How can a small helical protein grip a surface that is part oil and part water-loving? On 6,7-dimethyl-8-ribityllumazine synthase from Wigglesworthia glossinidia brevipalpis, the site combines hydrophobic helix faces with charged side chains and a polar loop. All structures here are predicted, and every effect on binding is computed from them rather than measured.

Target: MNTYEGKLQSKNSKIAIIISRFNSFINKNLLDGAIDSLKRIGRLKSENISIFWVPGVCEIPIIVNFLSKQNKYNGLITLGTVIQGKTFHHELISKDFNNIIFNISIKKNIPISVGVLYTRNINQAIERSGTKLGNKGSDAALSVLEMINLLKII

Starting binder: DDDDDDEEIIEQMIQFMERMIDDGGVDVDSMIEVVEWFLRNTPDLSPSERRIVERLLESLYEIERRQRQ

Folding the sequences together gives this model.
């Protein structure tokens, strides 16, 4: 059997992070985790990391779609937090977001990772935006690095 | 080919935004700014794509007017 795995080091890759301002206290922790993984593990220099702040998670797909057309970036990372609203449809909202991001990623042939938290309350979001053991921003960065490298060898 | 694929993505984005509005977690003013920015910075939208985005923007203006009362 033939096994292919992407490495995590990608020092020459250019990565855009699209991050929502709403719930910024939590999202700054996600950003810190993502940047740590990109620099410490991915070996990226700061000049190869671009950060795009948007008002909320709702605006992330528009910016992702725009950036994916520019042929500037090897991968995109989306960061945000959605705390359950009045309709209680977190699963559907999460699914809709993921489907859009996956469709852009497939059609533009660019890795895009999702580091968006969907939680019932702010305490759950804080718990999942902690250190590298529980930081979804770090996980999203590692995922996109792996995918960038895997696509190079297949 | 690529333009047809973009129309599907735009429709998905609009459906997603509408669901977020219904959930109540959206800043309508901020969404208006981003949609207006998108129209200004995507001059190659097809007529059908542009119409879809403009319909969303009109809906957002109506919501904004109601919130200011």

Substitutions are always in the binder, and each design is compared with the best design so far, initially the starting binder.

## Position 12

Before we order Gln12Met, does it hurt binding? Yes, predicted binding suffers. Gln12 touches target Ile100 and hydrogen-bonds to Asn103. Methionine touches both and adds target Asn99, but forms no hydrogen bond. Contacts also shift elsewhere, leaving the cause unclear.

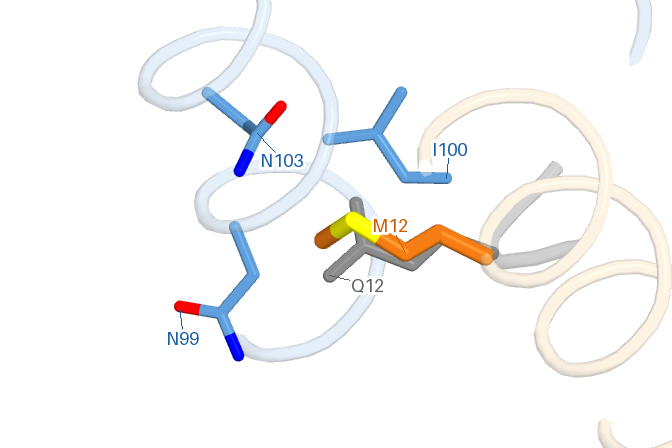
Gln12Met beside target Asn99, Ile100 and Asn103, with the old side chain gray, the new one orange and target residues blue. Throughout, dashed lines are the polar contacts of just the one model drawn; only those that persist from model to model count as bonds in the text.

## Positions 14 and 23

Is Ile14Leu with Asp23Glu a help, a hindrance or neither? Neither, the prediction says. Position 14 makes no lasting target contact either way. Asp23 hydrogen-bonds to target Thr87 and touches Ile93, while the longer glutamate bonds to His89 instead, perhaps an even trade.

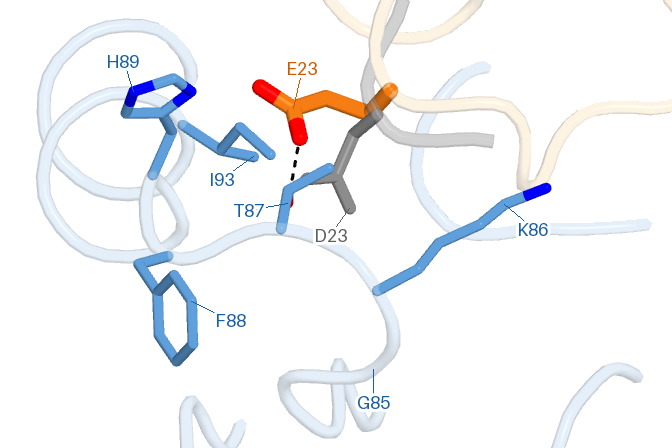
Asp23Glu with target residues Gly85 through His89 and Ile93.

## Positions 6 and 38

If we swap in Asp6Asn and Phe38Leu, does the binder hold on differently? Yes, its modelled hold weakens. Uncharged asparagine gives up the salt bridges to target Lys69 and Lys108, and leucine only grazes target Ile62, where the phenylalanine ring rested. Either loss could matter.

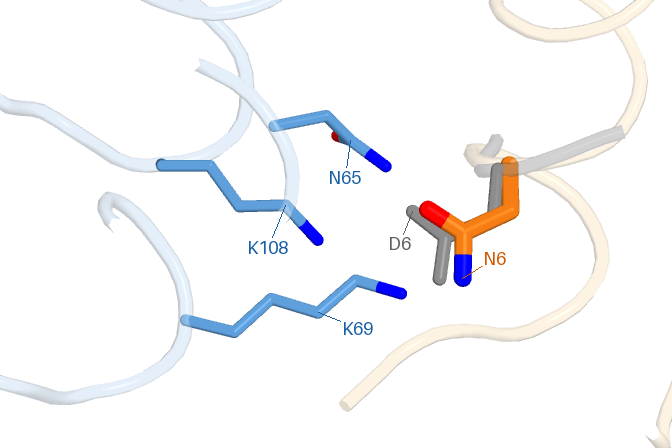
Asp6Asn with target Asn65, Lys69 and Lys108.

## Positions 9 and 19

Do Ile9Leu and Arg19Tyr make a weaker or stronger partner? Weaker, by prediction. Ile9 touches target Asn103, Ile104 and Lys107, but leucine keeps only Ile104. Tyrosine still lies against target Leu92 and Asp96, without arginine's salt bridge to the latter. Binder Glu8 also loses its bridge to target Lys107, so lost charge pairing may contribute.

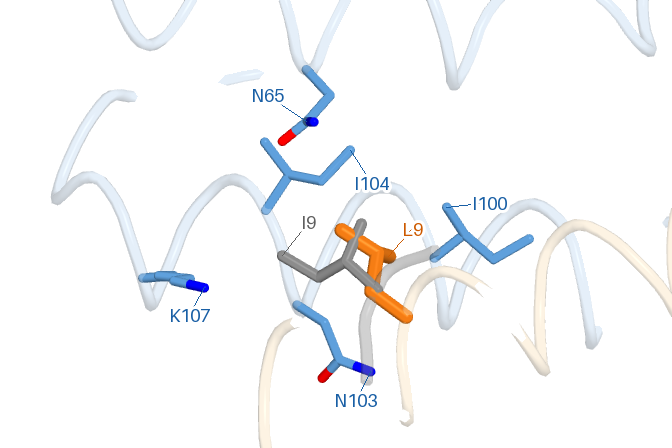
Ile9Leu with target Asn65, Ile100, Asn103, Ile104 and Lys107.

## Positions 13 and 41

Would Met13Val with Asn41Leu hurt binding? Yes, predicted binding suffers badly. Met13 nestles against target Pro61, Ile62 and Ile100, and Asn41 meets target Phe66. The new design cannot be placed reliably on the target. Valine may be too short for that hydrophobic patch, though Leu41 could share the blame.

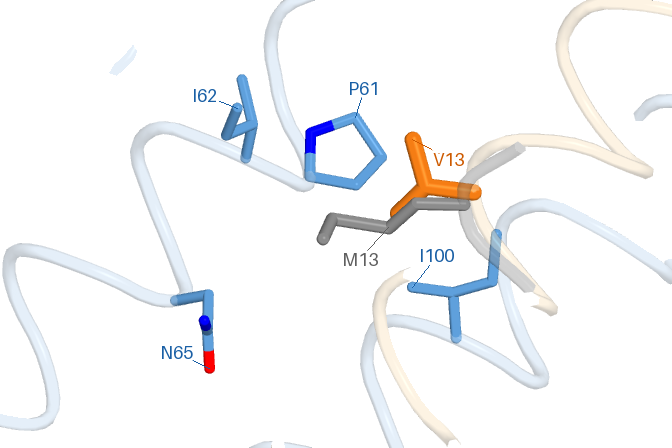
Met13Val with target Pro61, Ile62, Asn65 and Ile100.

## Positions 16 and 23

What is the verdict on Phe16Leu with Asp23Leu? A large hindrance, as computed. Phe16 sits among target Val57, Cys58, Pro61, Ile93, Phe97 and Ile100, while Asp23 bonds to target Thr87. No trustworthy complex emerges. Plausibly one leucine underfills the pocket and the other cannot satisfy the polar loop, but their effects are inseparable.

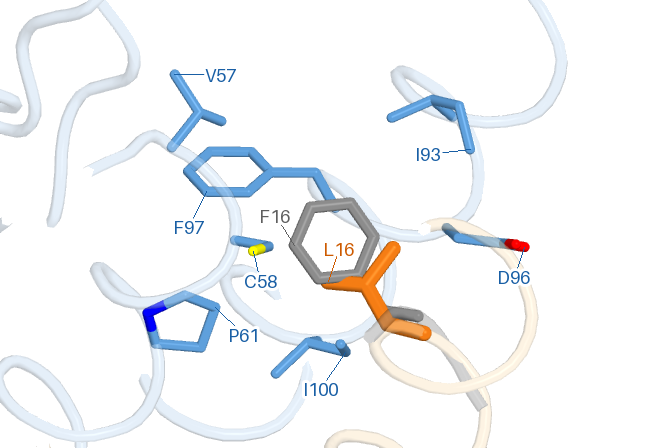
Phe16Leu with target Val57, Cys58, Pro61, Ile93, Asp96, Phe97 and Ile100.

## Position 13

Does Met13Tyr change the binder's grip? Yes, the predicted grip loosens. Tyrosine keeps methionine's contacts with target Pro61, Ile62 and Ile100 and adds a hydrogen bond to the Cys58 backbone, but binder Met17 loses touch with target Ile62. A rigid ring may fit this space less well than a flexible chain.

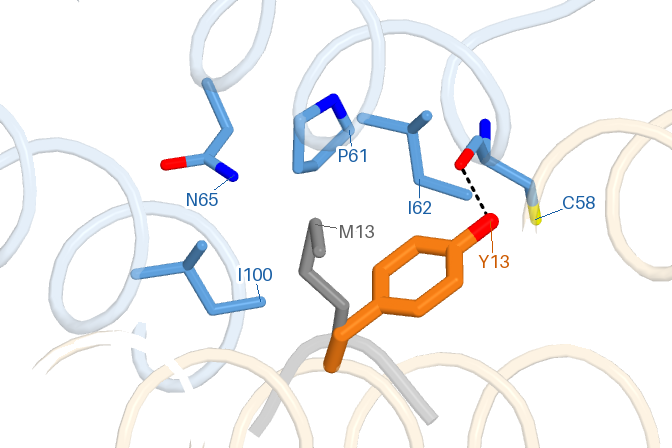
Met13Tyr with target Cys58, Pro61, Ile62, Asn65 and Ile100.

## Positions 20 and 38

Is the design with Met20His and Phe38His weaker or stronger? Weaker, the model suggests. Met20 covers target Cys58 and Ile93, and Phe38 covers target Ile62. With histidines, the binder's placement is uncertain. Polar rings probably suit these oily surfaces poorly, though neither substitution is tested alone.

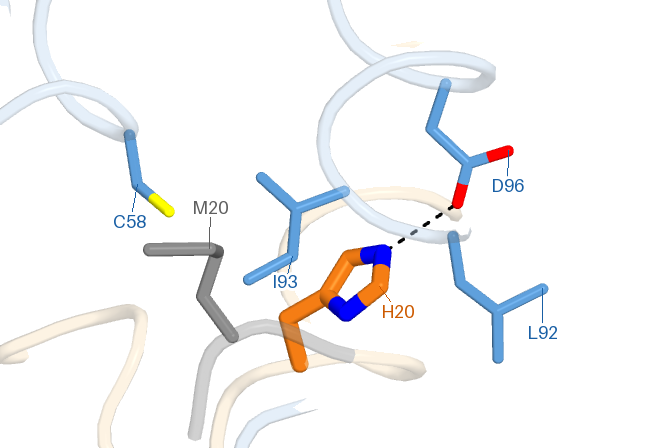
Met20His with target Cys58, Leu92, Ile93 and Asp96.

## Positions 5 and 38

Before we order Asp5Asn with Phe38Ile, is there a cost? Yes, binding is expected to suffer. Position 5 still touches target Lys107 but loses its backbone hydrogen bond there. Ile38 merely brushes target Ile62 and Phe66, and binder Val34 and Trp37 lose hydrophobic contacts too. The second helix may sit less snugly without the ring.

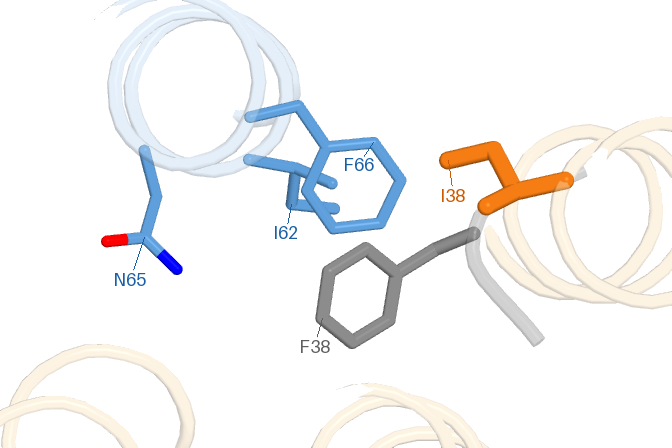
Phe38Ile with target Ile62, Asn65 and Phe66.

## Positions 34 and 44

Do Val34Ser and Asp44Gly help, hinder or do neither? They help predicted binding. Val34 touches target Pro55, Glu59 and Ile62; serine keeps only Glu59 but hydrogen-bonds to it, as suits a hydroxyl beside a carboxylate. Loop position 44 has no persistent target contact before or after, yet nearby binder Thr42 and Leu45 now reach target Phe66. Either substitution could be responsible, and both carry forward into the best design so far.

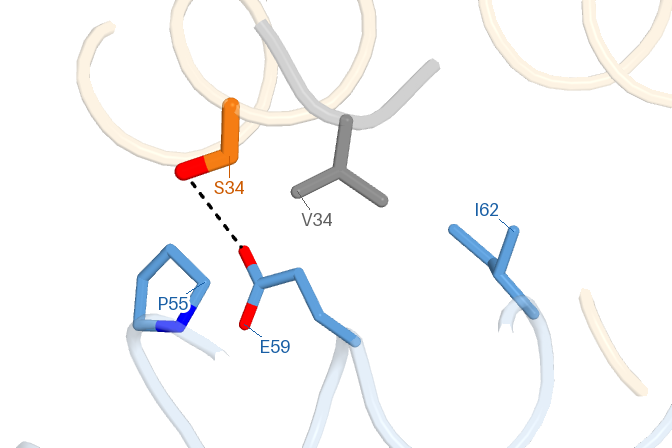
Val34Ser with target Pro55, Glu59 and Ile62.

## Positions 24 and 31

If we add Gly24Gln and Met31Ile, does the hold change? Yes, the modelled binder holds on better. Gly24 scarcely meets target Ile93, whereas glutamine reaches a target strand, touching Val82 and hydrogen-bonding to the Ile83 backbone. Position 31 stays against target Cys58. Binder Gln15 and Asp23 gain hydrogen bonds to target Asp96 and the Gly85 backbone, respectively. The wider polar network may explain the pair's benefit, and both are kept.

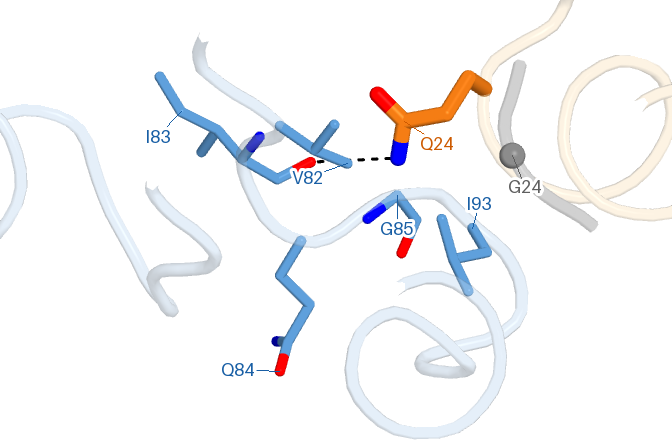
Gly24Gln with target Val82, Ile83, Gln84, Gly85 and Ile93.

## Positions 9 and 23

Do Ile9Asp and Asp23Val give a weaker or stronger partner? Weaker, in the prediction. Position 9, by now only lightly engaged, gains a salt bridge to target Lys107. However, Asp23 hydrogen-bonds to the backbone of target Gly85, Thr87, Phe88 and His89, and valine's side chain cannot. It retains a backbone-to-backbone bond with target Lys86 and contact with His89. The lost bonds may outweigh the new bridge.

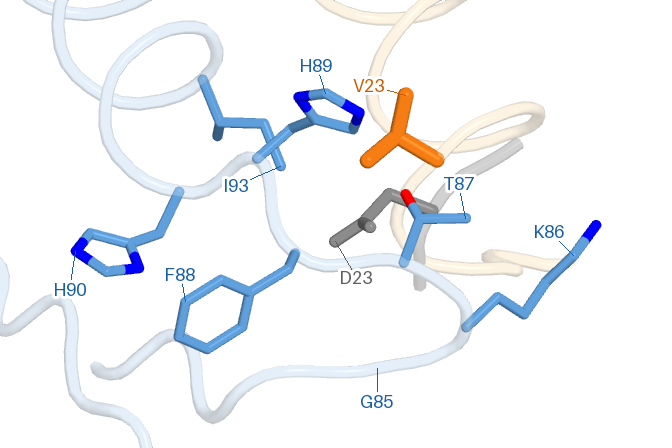
Asp23Val with target residues Gly85 through His90 and Ile93.

## Position 12

Would Gln12Leu hurt binding? No, it is predicted to be essentially neutral. Like methionine earlier, leucine touches target Asn99, Ile100 and Asn103 without glutamine's hydrogen bond. That bond therefore seems dispensable, at least in this design. Gln12 stays.

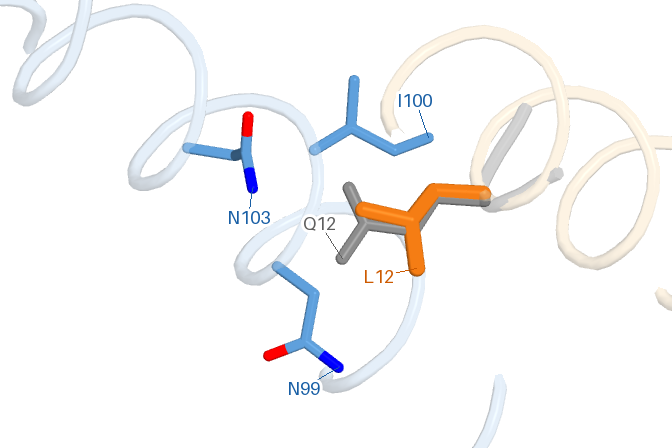
Gln12Leu with target Asn99, Ile100 and Asn103.

## Position 31

What is the verdict on Ile31Leu? Neither help nor hindrance, as modelled. Both side chains rest against target Cys58, suggesting that the branching pattern matters little. Binder Asp23 loses its bond to the target Gly85 backbone without evident cost. Ile31 stays.

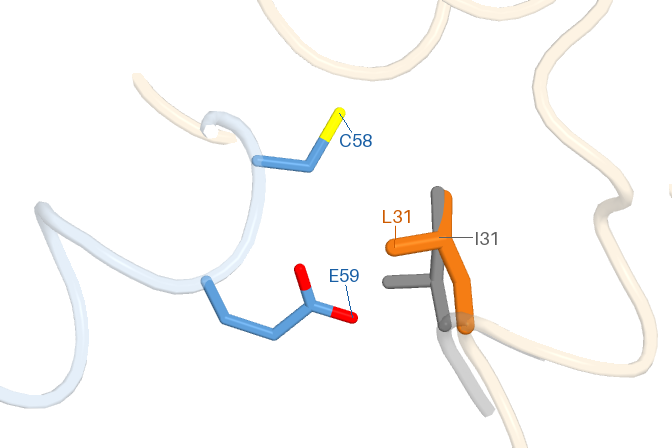
Ile31Leu with target Cys58 and Glu59.

## Positions 38 and 56

With Phe38Ile and Leu56Ala swapped in, does the binder hold on differently? Yes, it loses much of its predicted hold. Phe38 spans target Ile62, Ile63 and Phe66, but isoleucine reaches only Ile62. In the third helix, alanine drops Leu56's contact with that same target residue. Shrinking both probably leaves this hydrophobic patch poorly covered.

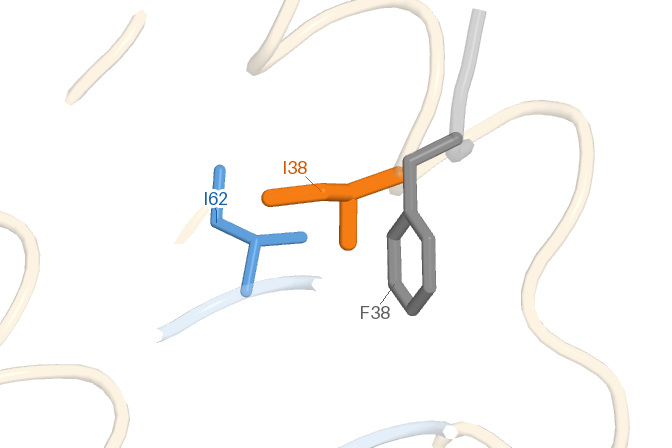
Phe38Ile with target Ile62, showing the old binder laid onto the new pose.

## Position 52

Is the Ile52Phe design a weaker or stronger partner? Stronger, by prediction. Ile52, in the third helix, only skims target Asn65 and Lys69. Phenylalanine settles against Asn65, although binder Phe38 loses contact with target Ile62. The larger ring probably fills space that isoleucine leaves open, and it is kept.

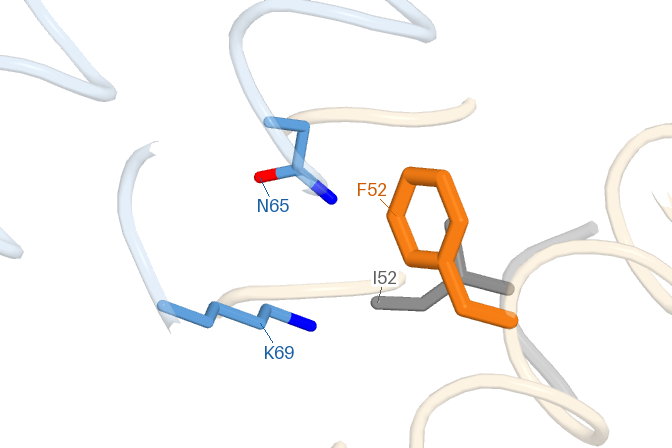
Ile52Phe with target Asn65 and Lys69.

## What this target wants

The best design overall combines Gly24Gln, Met31Ile, Val34Ser, Asp44Gly and Ile52Phe. It is predicted to bind far better than the starting binder, with a confidently modelled interface.

Final binder: DDDDDDEEIIEQMIQFMERMIDDQGVDVDSIIESVEWFLRNTPGLSPSERRFVERLLESLYEIERRQRQ

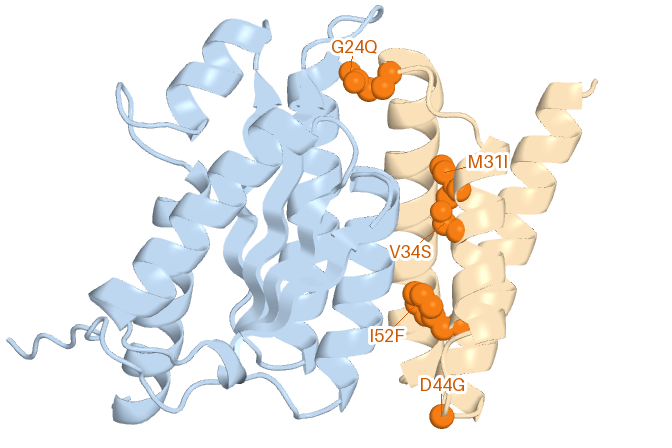
The final complex, with the target pale blue, the binder pale orange and side chains that differ from the start as orange spheres.

The predictions favor a well-filled hydrophobic center: binder Met13, Phe16 and Met20 over the target surface around Cys58, Pro61, Ile93 and Ile100. Beside it, they favor binder Phe38 and Leu56 over target Ile62, Ile63 and Phe66, and an aromatic ring at 52 against target Asn65.

At the rim, they favor matched polar partners: an acid at binder 23 for the target loop, Gln24 for the target Ile83 backbone, Ser34 for target Glu59, Arg19 for target Asp96, and acids at 5, 6 and 8 for target lysines. Binder positions 12 and 31 tolerate leucine.

The predictions disfavor smaller or more polar side chains in the center, tyrosine at 13, methionine at 12, and removing charges from the rim. Much of this advice rests on paired substitutions, so the contribution of each position remains an inference.